Reading a nanobody interface on a PepSY domain-containing protein

The surface this nanobody covers is one face of a helix, together with a short loop beside it, on a PepSY domain-containing protein from Alphaproteobacteria. The helical face mixes small alanines and threonines with charged side chains. All structures and binding outcomes here come from computation, not experiment.

Target sequence: MRTLFAAAVVAALTLTAAPQAFASGVTLTPETEAAIRTKLTAEGYDVSKIKTEDGLYEAYVRTKDGKKQELFLDQTLTVVRTKTQN

Starting nanobody: EVQLVESGGGLVQPGGSLRLSCTASGMIFRIILMGWYRQAPGNQRELAATILGGGTRLYADSVKGRFTISRDKNTVYLQMNSLKPEDTAVYYCHLIARDRSGKPGDYWGQGTQVTVSS

Predicted structure:
């Protein structure tokens, strides 16, 4: 009687590439911060803070009717996700 | 009072090229960004390319390497090479700028049709 198996060869030698230091997504500079702030202000938002999160720009805003939102923008300054807090 | 005048659209065959231009006029003190959005029938308007006031160029992934944006004063250009049928859309000039009092504005052109078809 022989066990037919079997090693899974997954010695976790999945050839993981070298440690990956990603500059993931976007870079916040004075120029891009000014562009995002001005664009959103022109669209009627009151912008308090801009940072980066998970490869996106994240803008903390208040709408004209006072609602707080977090807007996530991609590298083209397009809002791809909105998160409402009130 | 701010006006954007686009030109350069038309019909081309796949693999062809077009050059769009857009000139901004009116009470503009500082351009923050200027660029192009596009909208195909049945789709949402999406950014194709924009150039920031400091010269940084941003492109949608779908056009990167084929489109080149540039600006000279109040005129923005979009050189579109290696055009594909998927690039068929109305292209809208877009401007974010401040007036002399620092008030920001968001402005759009009327659009120019680009059609890529054999």

Numbering runs sequentially along each chain, with no antibody scheme. Target residues are marked as such; all others are the binder's. Initially, the binding loops CDR1, CDR2 and CDR3 all meet the helix (target Glu31 to Glu43), while CDR2 and the framework reach the loop (target Gln75 to Leu77). Each trial alters the incumbent, the best design so far, and is compared with it.

1. What does T56P + G105S, in CDR2 and CDR3, do to the starting design? Prediction: it is expected to be a much weaker binder. Thr56 hydrogen-bonds to target Glu31, and Gly105 grazes target Ala42; the variant has no reliable placement. Proline cannot donate a hydrogen bond, which may explain the loss, although serine could also disturb CDR3.

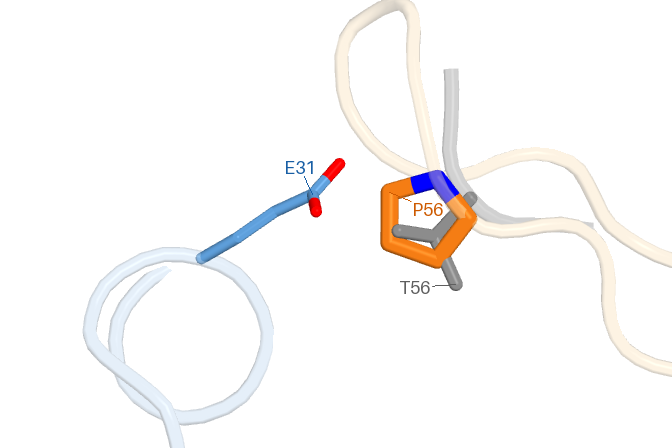
T56P on the earlier pose near target Glu31, with the old side chain gray, the new one orange and target residues blue. In every panel, a dashed line is a polar contact in that particular model; only those that persist from model to model count as bonds in the text.

2. How does I32R in CDR1 fare? Prediction: expect a far weaker binder. Ile32 rests against target Ala35 and Thr38, and with arginine no dependable pose emerges. This small, uncharged patch probably suits a compact hydrocarbon better than a long, charged side chain.

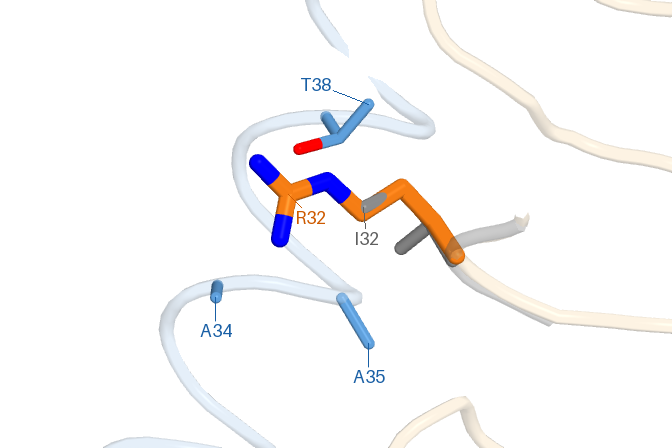
I32R overlaid on the earlier pose, with target Ala34, Ala35 and Thr38.

3. What follows from L58M + P104L, in CDR2 and CDR3? Prediction: a much weaker binder is expected. Leu58 lies against target Leu77, and Pro104 against target Thr41 and Ala42, but the variant's position is uncertain. Both replacements are hydrophobic, so shape or loop rigidity may matter more than greasiness alone.

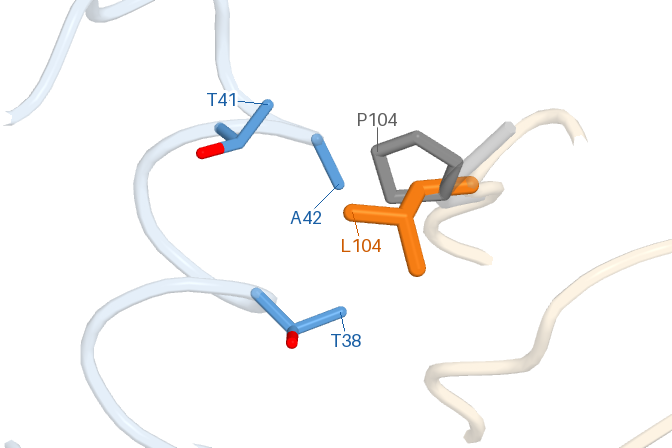
P104L on the earlier pose, beside target Thr38, Thr41 and Ala42.

4. And Y59L + G105E, in the same two loops? Prediction: this variant is expected to bind far more weakly. Tyr59 makes a backbone hydrogen bond to target Gln75, and Gly105 skims target Ala42; the variant cannot be placed with confidence. Glutamate might crowd the helix or repel target Glu43, but leucine's share is unknown.

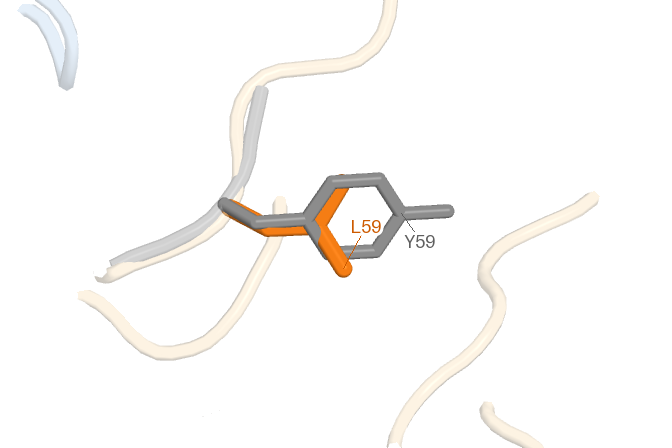
Y59L on the earlier pose, with no target residue near enough to draw.

5. Where does Y59S + R98K, in CDR2 and CDR3, lead? Prediction: it is expected to be a stronger binder, and it becomes the incumbent. Ser59 keeps the backbone bond to target Gln75. Lys98 still leans on target Thr38 but lacks arginine's hydrogen bond to it. That bond appears dispensable, though the contacts do not explain the gain.

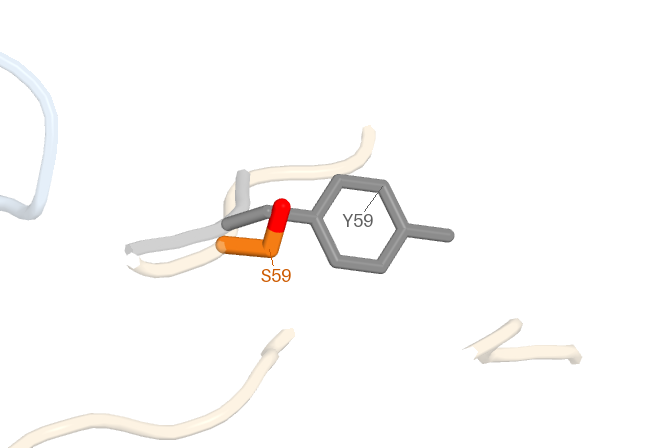
Y59S, with no target residue within drawing range.

6. What comes of G53T + S59I, both in CDR2? Prediction: the result is expected to be a weaker binder. Position 53 still only brushes target Glu31, and Ile59 retains the backbone bond to target Gln75. Both newcomers branch close to the backbone and might strain the loop, but the contacts show no cause.

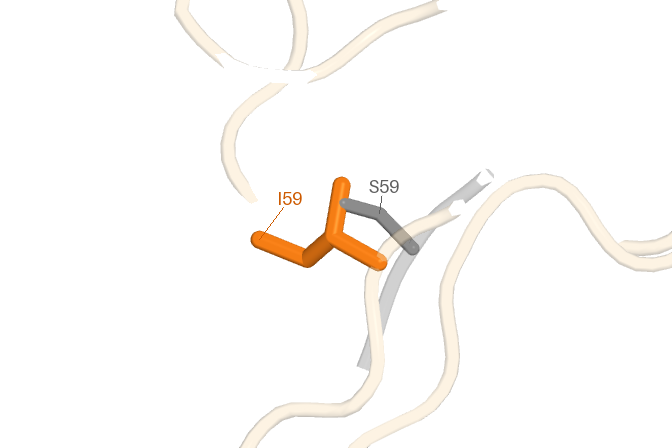
S59I, without any target residue close enough to show.

7. How does L58F + P104S, in CDR2 and CDR3, compare? Prediction: it should be a much weaker binder. The leucine against target Leu77 gives way to a bulky ring, the proline against target Thr41 and Ala42 becomes flexible and polar, and no trustworthy pose remains. As in trial 3, these positions change together, so either could be responsible.

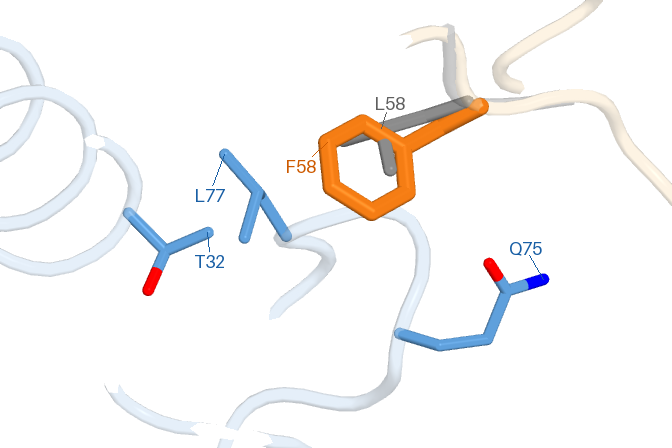
L58F on the earlier pose, among target Thr32, Gln75 and Leu77.

8. What happens with S59Y + I96H, in CDR2 and CDR3? Prediction: a far weaker binder is expected, sitting in a different pose. Where Ile96 met target Thr38 and Lys39, His96 meets target Ala34. Position 59 loses its bond to target Gln75 and merely grazes target Thr76. Tyrosine was compatible with the original pose, so the polar histidine ring is the likelier cause.

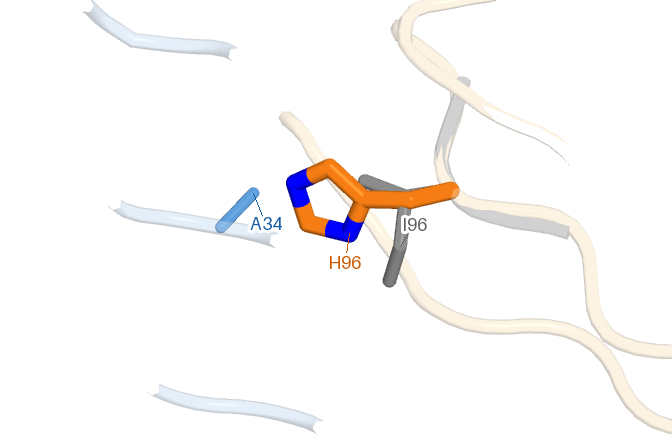
I96H and target Ala34, with the old binder laid onto the new pose.

9. What is the effect of R30S + K98R, in CDR1 and CDR3? Prediction: this design is expected to be a weaker binder. Arg98 regains its hydrogen bond to target Thr38, while neither residue at position 30 holds a steady contact. An extra hydrogen bond thus guarantees no improvement, although R30S could be acting indirectly.

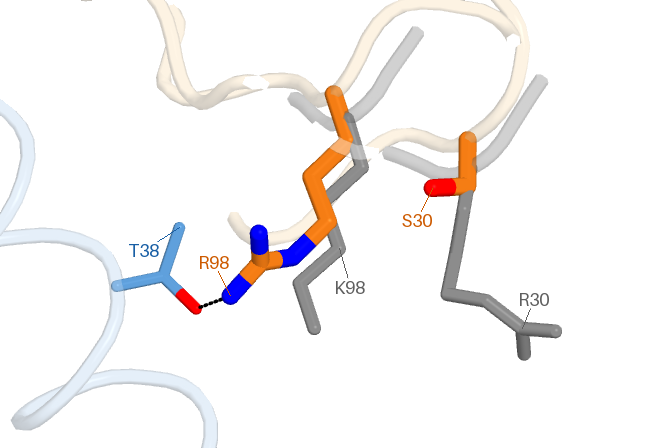
K98R and R30S, shown with target Thr38.

10. What does I96V in CDR3 do? Prediction: it is expected to yield a much weaker binder. Ile96 nestles against target Thr38 and Lys39, whereas the valine variant finds no convincing placement. Valine is just one carbon shorter, suggesting that isoleucine's full reach is needed to fill this space.

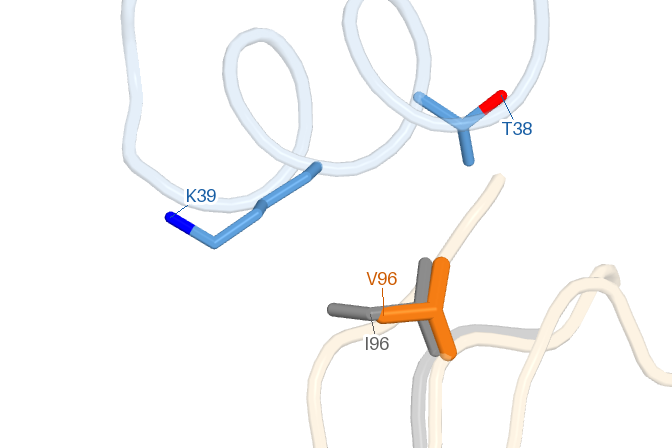
I96V on the earlier pose, next to target Thr38 and Lys39.

11. How does G53D + K98L, in CDR2 and CDR3, turn out? Prediction: a stronger binder is expected, and both substitutions enter the incumbent. Asp53, like glycine, only brushes target Glu31. Leu98 touches target Thr38 more lightly than lysine did, while Pro104 gains contact with that threonine. CDR3 may settle more snugly on the helix, but neither substitution can be credited alone.

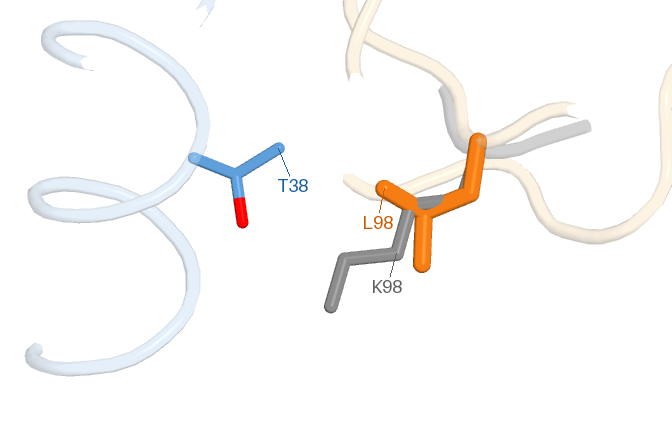
K98L beside target Thr38.

12. What about L33G + D106F, in CDR1 and CDR3? Prediction: expect a much weaker binder, with an altered pose. Gly33 loses leucine's light touch on target Ala35 and Leu77. Asp106 lay near target Glu43, but Phe106 lands on target Glu31, Ala34, Ala35 and Thr38. Removing leucine may undermine the original fit, or the ring may favor another patch.

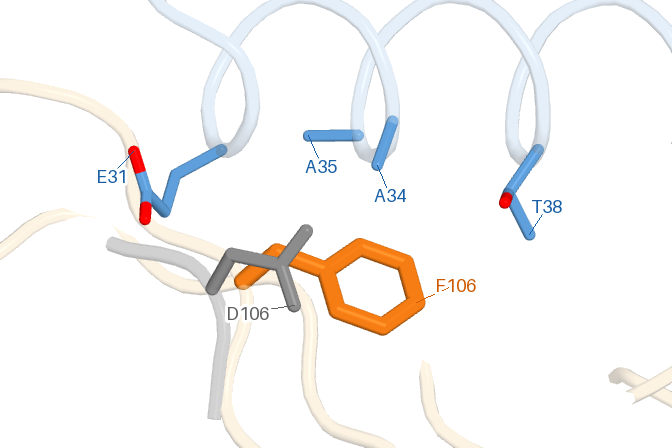
D106F with target Glu31, Ala34, Ala35 and Thr38, the old binder laid onto the new pose.

13. Where does D53G + S59Y, within CDR2, leave the design? Prediction: it is expected to be a weaker binder. Restoring these starting residues preserves both the faint contact with target Glu31 and the backbone bond to target Gln75. At least one of Asp53 and Ser59 therefore seems to help, for reasons the contacts do not reveal.

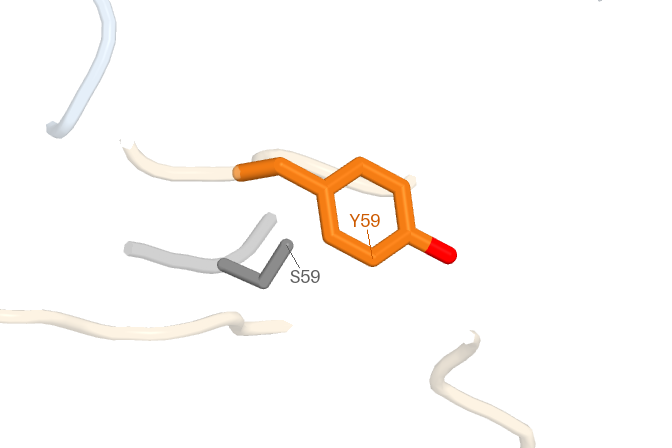
S59Y, with no target residue close enough to include.

14. What results from G55L + D106Y, in CDR2 and CDR3? Prediction: the variant is expected to bind much more weakly. Gly55 hydrogen-bonds through its backbone to target Glu31, and Asp106 sits near target Glu43; afterward the pose is unresolved. Leucine may distort the CDR2 turn, or an aromatic ring may fit poorly at 106.

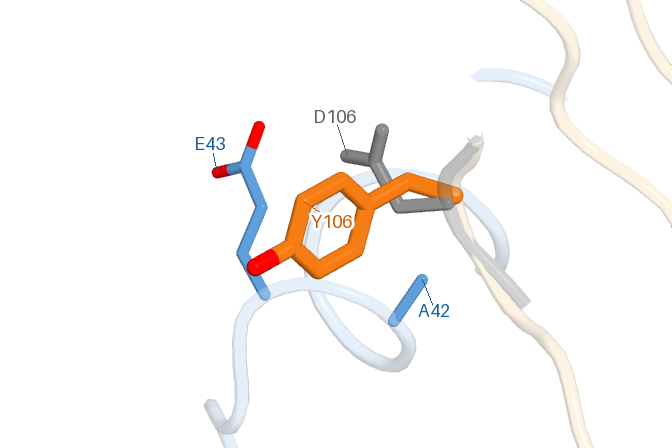
D106Y on the earlier pose, near target Ala42 and Glu43.

15. How does L52I in CDR2 perform? Prediction: it is expected to be a far weaker binder. Leu52 contacts target Glu31, Thr32 and Ala35, but isoleucine misses the threonine. Gly54 and Gly55 also lose their backbone bonds to target Glu31. Moving the side chain's branch point apparently shifts the neighboring turn out of position.

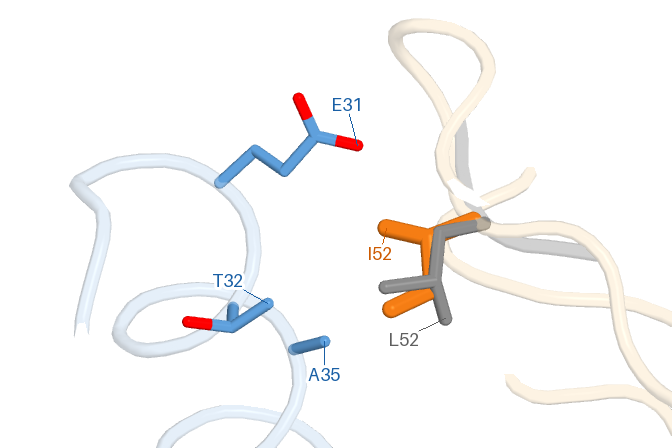
L52I with target Glu31, Thr32 and Ala35.

16. And L52F + L58R, both in CDR2? Prediction: a much weaker binder is expected. The leucines met target Glu31, Thr32, Ala35 and Leu77, and their replacements leave no credible pose. Phenylalanine may be too large for the helix site, and arginine would bring charge against a hydrophobic partner.

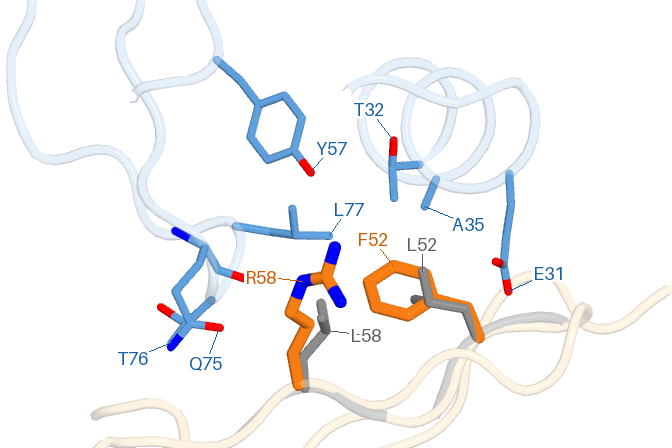
L52F and L58R on the earlier pose, with target Glu31, Thr32, Ala35, Tyr57, Gln75, Thr76 and Leu77.

17. What does D106E in CDR3 bring? Prediction: it is expected to be a stronger binder and becomes the incumbent. Like aspartate, Glu106 lies near the similarly charged target Glu43, but it now also rests against that residue. The extra methylene plausibly adds contact while letting the two negative charges adjust their spacing.

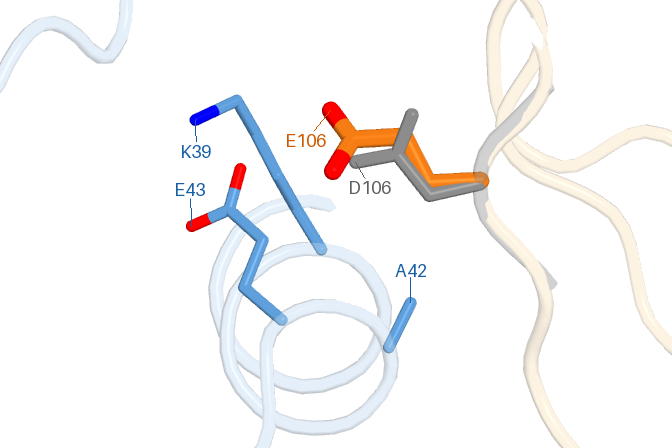
D106E alongside target Lys39, Ala42 and Glu43.

The best design overall carries G53D + Y59S + R98L + D106E relative to the start. It is expected to be a much stronger binder, and its interface is modelled with confidence.

Final nanobody: EVQLVESGGGLVQPGGSLRLSCTASGMIFRIILMGWYRQAPGNQRELAATILDGGTRLSADSVKGRFTISRDKNTVYLQMNSLKPEDTAVYYCHLIALDRSGKPGEYWGQGTQVTVSS

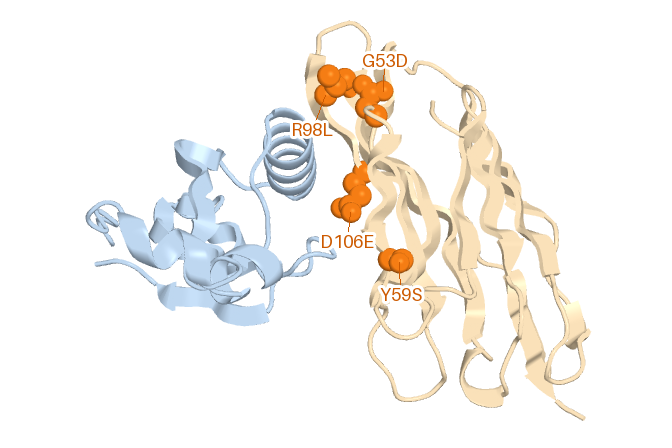
The final complex, with the target pale blue, the binder pale orange and side chains that differ from the start as orange spheres.

The predictions favor closely fitted aliphatic side chains along the helix: Ile32 at target Ala35 and Thr38, Leu52 at target Glu31, Thr32 and Ala35, and Ile96 at target Thr38 and Lys39. They also favor keeping Gly54, Gly55 and Thr56 hydrogen-bonded to target Glu31, and glutamate over aspartate at 106, beside target Glu43.

Other preferences are less certain because those positions changed in pairs: Pro104 over target Thr38, Thr41 and Ala42, Leu58 against target Leu77, and Asp53, Ser59 and Leu98 in support. The backbone bond from position 59 to target Gln75 persists, as does the untested contact of framework Leu47 with target Thr76.

The predictions argue against arginine at 32, shortening Ile96 or rebranching Leu52 and, more tentatively, against proline at 56, replacing Gly55 or Gly105, or aromatic rings at 106. On this surface, even a chemically conservative substitution can upset the modelled fit.